Interviewer: The target is a DUF192 domain-containing protein from unclassified Candidatus Cloacimonadota: MVPQESETQYQFRHDGMLDIIGQDNKIKTSFKIEIVEKEEEVMRGLKNRESMEPDQAMLFIFPQIDYYEFWMQDTYLPLDMLFMTADETVFQIVENAKPFSEERITPEKPNSYVLEINAGLAKKLKLLVGDKISWKRNQ

The starting nanobody, numbered sequentially along its chain, is: QVQLVESGGGLVQAEGSLRLSCLVSGDIPSIFLLGWYRQAPGKQREFVARISRFGSTKYADSVRGRFTISKDNSKKTLYLQMGSLQPEDTAVYYCRLTTFDDYWGQGTQVTVSS

Designer: All structures and binding effects here are computed rather than measured, and could be mistaken.

Interviewer: The binder's F54, in CDR2, rests against the target's M17, S134, W135 and K136. What's the binding outcome of F54V?

Designer: A large predicted reduction, with no reliable bound structure. Valine is hydrophobic too, but probably too short to cover the strand surface that the ring spans.

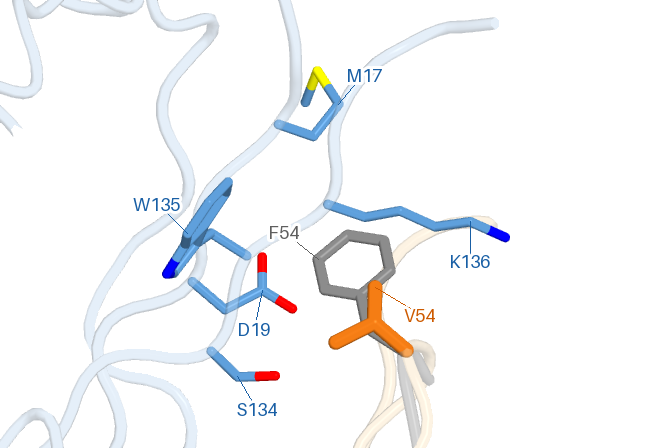
F54V overlaid on the earlier pose near target M17, S134, W135 and K136, with the old side chain gray, the new one orange and target residues blue. Only one of the repeated predictions is pictured each time, with dashes for its possible hydrogen bonds; the text counts only contacts that most of the models share.

Interviewer: The binder's R50, in CDR2, contacts target I21 and N25, hydrogen bonding to the latter. Does R50Y hurt binding?

Designer: Yes, badly, in the prediction. The mutant finds no convincing placement, perhaps because this design depends on arginine's hydrogen bond.

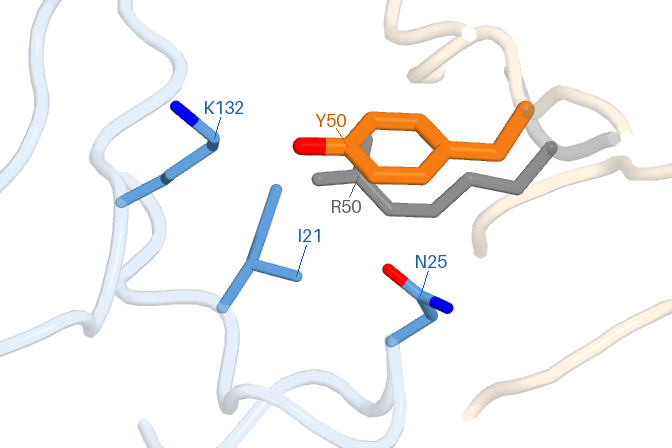
R50Y beside target I21, N25 and K132.

Interviewer: R53, also in CDR2, forms a salt bridge with target D19 and a hydrogen bond with target S30. Is R53S worth pursuing?

Designer: No, it is predicted to bind far worse, and its position becomes uncertain. Serine has no charge to pair with D19 and likely lacks the reach for either partner.

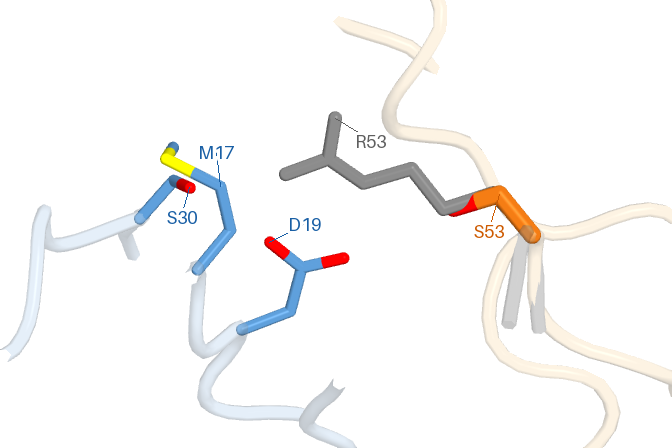
R53S overlaid on the earlier pose near target D19 and S30.

Interviewer: Back at the binder's F54, over target M17 and S134 to K136, does F54Y weaken or strengthen the grip?

Designer: It greatly weakens the predicted grip, leaving no dependable pose. Tyrosine adds only a hydroxyl, so the site may have no room or partner for that polar group.

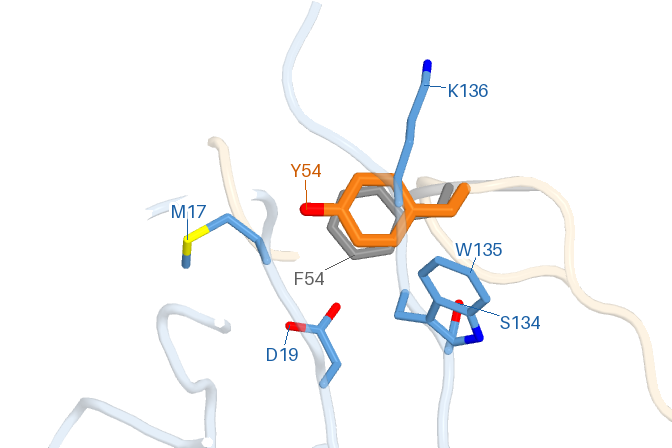
F54Y beside target M17, S134, W135 and K136.

Interviewer: My colleague thinks F54S, facing that same patch, binds more poorly than the current lead, still the starting design. Is that true?

Designer: The predictions agree, by a wide margin. No clear binding mode emerges, presumably because a small polar side chain cannot replace the ring's broad nonpolar surface.

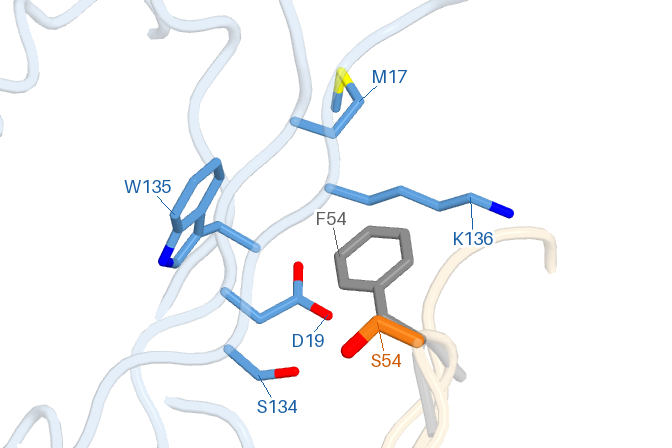
F54S overlaid on the earlier pose near target M17, S134, W135 and K136.

Interviewer: In CDR1, the binder's I31 leans on target I27 and S30. What's the outcome of I31F?

Designer: A steep drop in predicted binding, with no trustworthy arrangement of the two proteins. The rigid ring may be too bulky for a space that suits isoleucine.

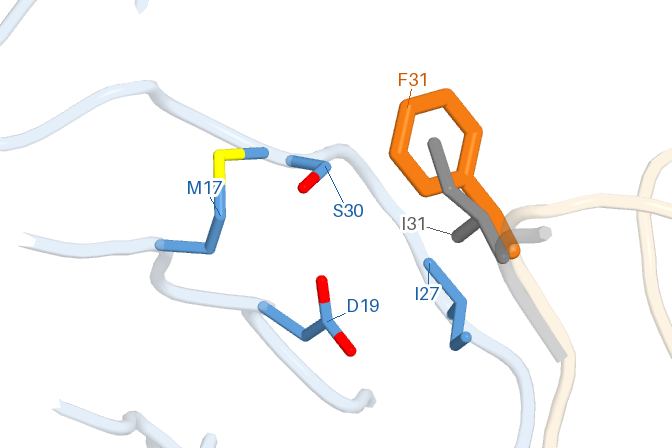
I31F beside target I27 and S30.

Interviewer: Does F54G, which removes the side chain lying against target M17 and S134 to K136, hurt binding?

Designer: Yes, predicted binding falls sharply, and the docking is unresolved. Glycine offers no side chain to pack and may also loosen CDR2.

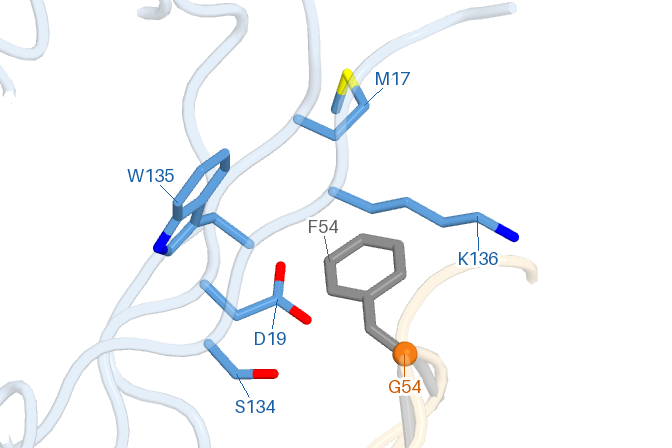
F54G overlaid on the earlier pose near target M17, S134, W135 and K136.

Interviewer: In CDR3, the binder's T98 only grazes target N25, K26 and I27. Is T98N worth pursuing?

Designer: Yes, it is predicted to bind far better and becomes the current lead. N98 sits against K26 and hydrogen bonds to the backbone of I27. The binder's L33 also gains contact with K26, and its R96 bonds to the backbone of N25. Asparagine's amide probably reaches a backbone partner that threonine cannot, securing this target loop.

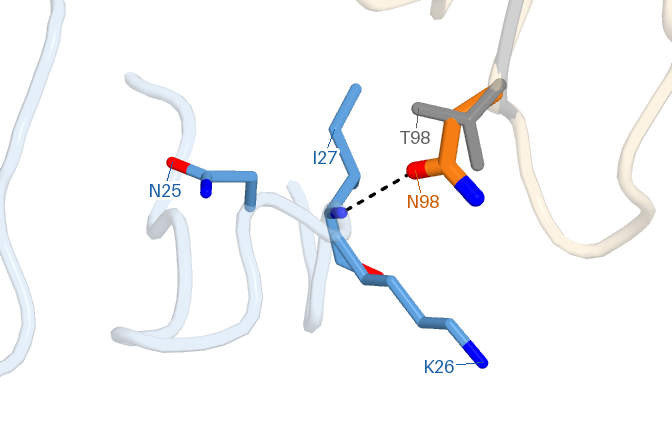
T98N beside target N25, K26 and I27.

Interviewer: With T98N in place, does R53K weaken or strengthen the grip, given that the binder's arginine engages target D19 and S30?

Designer: It weakens the modelled grip severely, and no credible complex forms. Lysine keeps the charge, so arginine's longer reach and forked hydrogen-bonding tip seem to matter as well.

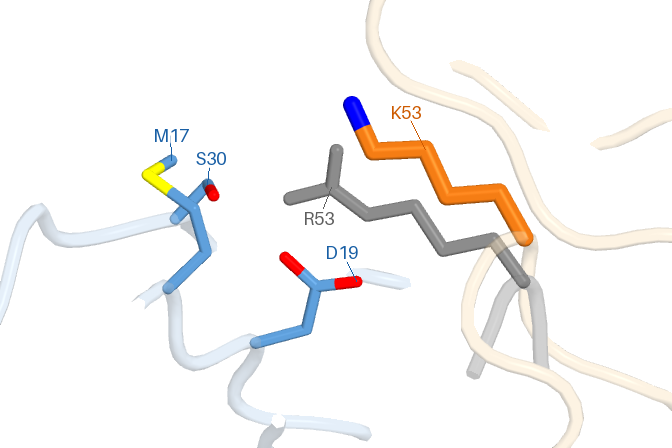
R53K beside target D19 and S30.

Interviewer: F54L puts leucine where the binder's ring meets target M17 and S134 to K136. Is my colleague right that it binds more poorly than the current lead?

Designer: Yes, much more poorly, as predicted. L54 still contacts M17, W135 and K136, but trades S134 for D19. The binder's S56 now touches S134, while its R96 loses the bond to the N25 backbone. Leucine seems an incomplete substitute for the flat ring.

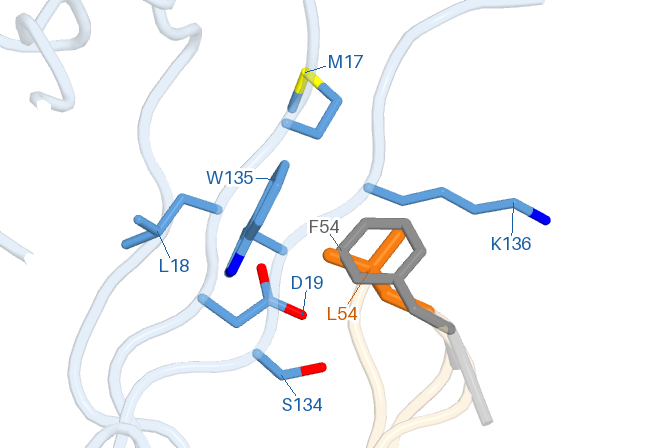
F54L beside target M17, D19, S134, W135 and K136.

Interviewer: The binder's L33, in CDR1, nestles against target I21, N25, K26 and I27. What's the outcome of L33S?

Designer: A major reduction in computed binding, without a well-defined pose. Serine likely leaves a gap where leucine gave the two target isoleucines a hydrophobic partner.

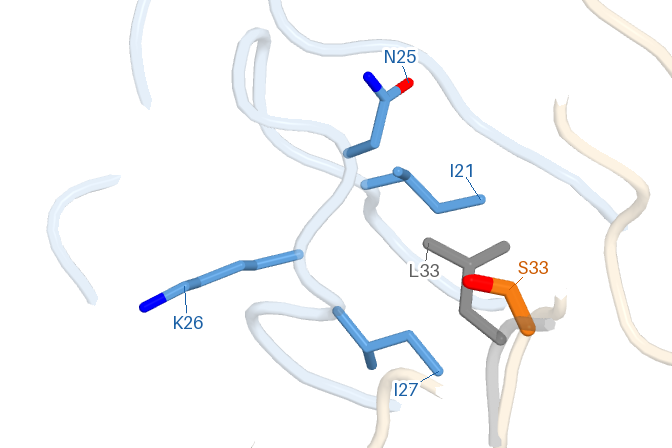
L33S beside target I21, N25, K26 and I27.

Interviewer: Does R53D hurt, reversing the charge of the binder residue that pairs with target D19 and bonds to S30?

Designer: Yes, it is expected to hurt binding greatly, and the placement is unreliable. Aspartate probably loses both interactions and may repel D19 besides.

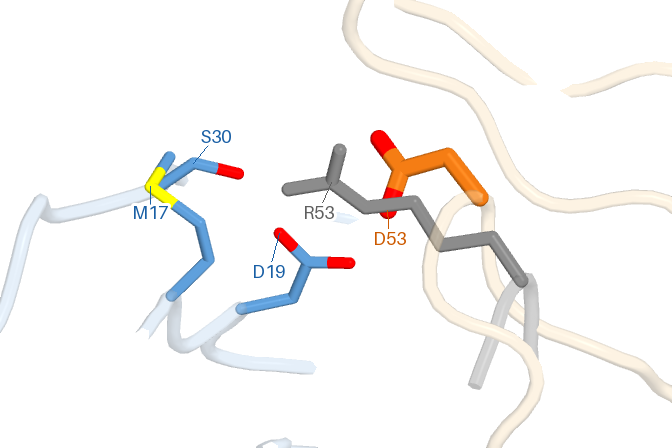
R53D beside target D19 and S30.

Interviewer: The binder's T99, in CDR3, makes no consistent contact with the target. Is T99W worth pursuing?

Designer: No, it is predicted to bind worse. W99 does reach target I27, so the contacts don't explain the decline. Its bulk might disturb the loop next to N98.

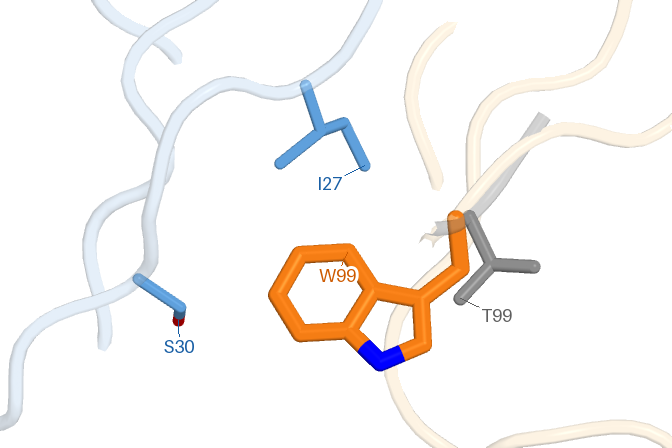
T99W beside target I27 and S30.

Interviewer: In CDR2, the binder's S52 hydrogen bonds to target S134. Does S52I weaken or strengthen the grip?

Designer: It weakens it drastically in the prediction, with no convincing bound structure. Isoleucine's side chain cannot make that bond, and its branching may crowd the target strand.

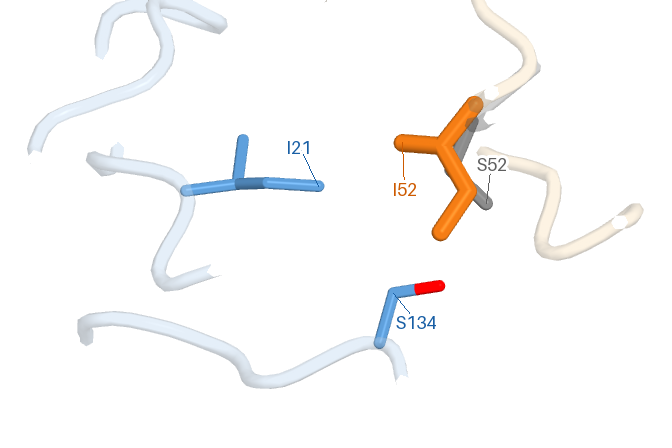
S52I overlaid on the earlier pose near target I21 and S134.

Interviewer: The binder's K58, in CDR2, only brushes target Q23 and N25. My colleague expects K58S to bind more poorly than the current lead. Is that so?

Designer: Yes, predicted binding is far poorer, and the pose is in doubt. Such faint contacts don't account for so large an effect.

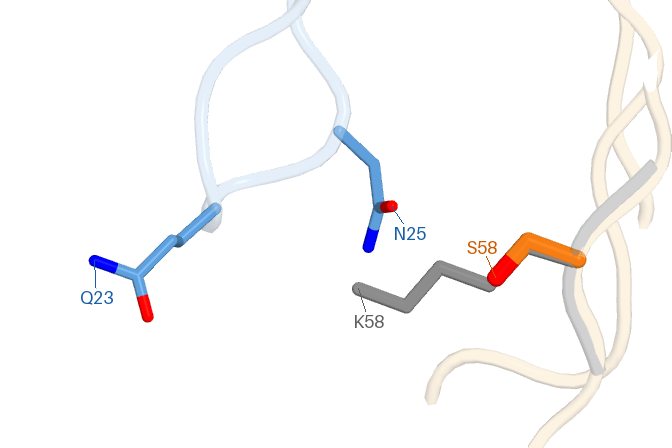
K58S overlaid on the earlier pose near target Q23 and N25.

Interviewer: Returning to the binder's T99, which has no lasting target contact, what's the outcome of T99S?

Designer: A predicted improvement, and it joins T98N in the current lead. S99 has no regular target contact either, but the binder's F100 now meets target I27, while its R96 stops packing against K26. The effect is probably indirect, with a smaller side chain letting CDR3 settle differently.

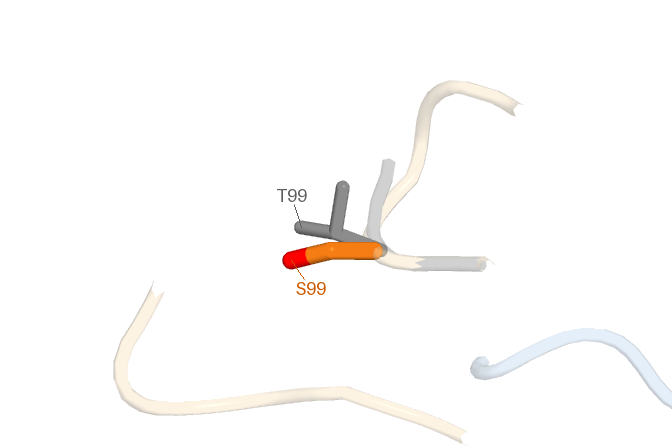
T99S, with no target residue close enough to be drawn.

Interviewer: In this lead, the binder's R50 lies against target I21 and hydrogen bonds to N25. Does R50Y hurt binding here?

Designer: No, it is predicted to help, and it is carried forward. Y50 packs against both I21 and N25. The binder's K58 now hydrogen bonds to N25 and its S56 to S134, while R96 regains contact with K26 and L33 loses contact with N25. The same substitution fares far worse in the starting design, so the altered CDR3 may hold the target loop well enough to make arginine's bond dispensable.

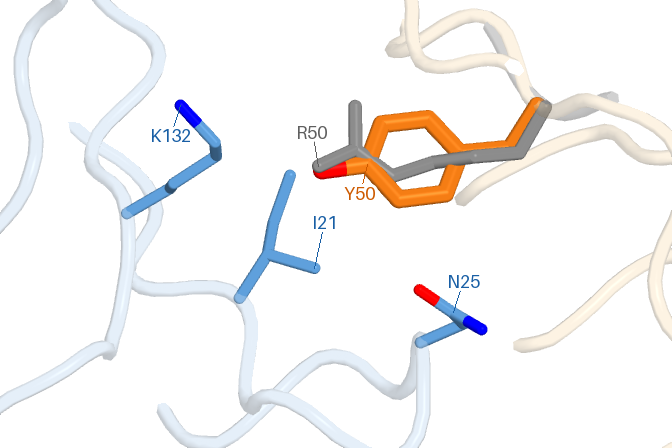
R50Y in the T98N and T99S background, beside target I21, N25 and K132.

Interviewer: The binder's R96, in CDR3, bonds to the backbone of target N25 and lies against K26, although both side chains are positive. Is R96D worth pursuing?

Designer: No, it is predicted to bind far worse, with no settled pose. Aspartate likely gives up the backbone bond and the packing. It may also repel the binder's own D102, which already forms a salt bridge with K26.

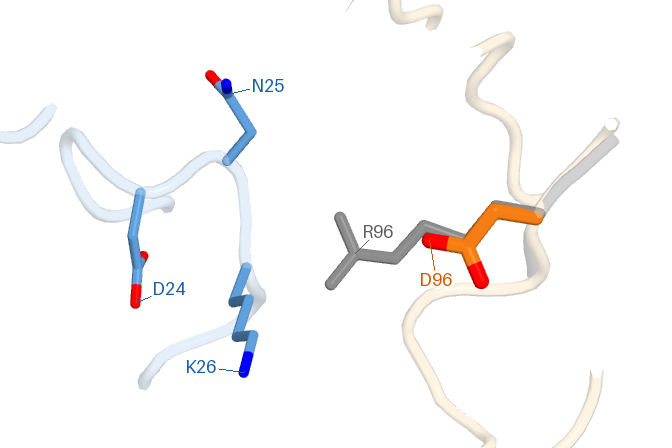
R96D overlaid on the earlier pose near target D24, N25 and K26.

Interviewer: Which design comes out best overall?

Designer: The one carrying R50Y, T98N and T99S, which has a confidently modelled interface and far better predicted binding than the start: QVQLVESGGGLVQAEGSLRLSCLVSGDIPSIFLLGWYRQAPGKQREFVAYISRFGSTKYADSVRGRFTISKDNSKKTLYLQMGSLQPEDTAVYYCRLNSFDDYWGQGTQVTVSS

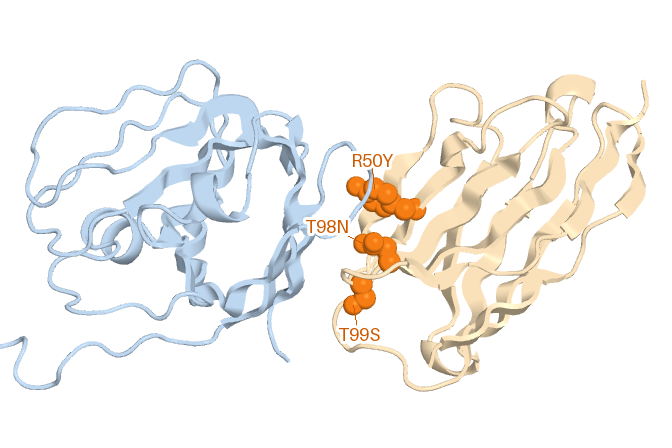
The final complex, with the target pale blue, the binder pale orange and the side chains that differ from the start as orange spheres.

Interviewer: So what does this target want from a binder?

Designer: On the target's strands, the predictions favor three binder residues in CDR2: phenylalanine at 54 over M17 and S134 to K136, arginine at 53 for D19 and S30, and a small hydrogen-bonding serine at 52 for S134.

Around the target's I21 and its N25 to I27 loop, they favor aliphatic packing from binder I31 and L33, with backbone hydrogen bonds from R96 and N98. Binder D102 pairs with K26, and F100 covers I27. A small serine suits binder position 99, and K58 is best kept despite its faint initial contacts. Tyrosine at 50 is favored only in the design that already has N98 and S99.

The predictions argue against even conservative swaps at 53 and 54, extra bulk at 31, 52 or 99, shrinking L33 to serine, and an acid at 96, however attractive the nearby target lysine makes it look.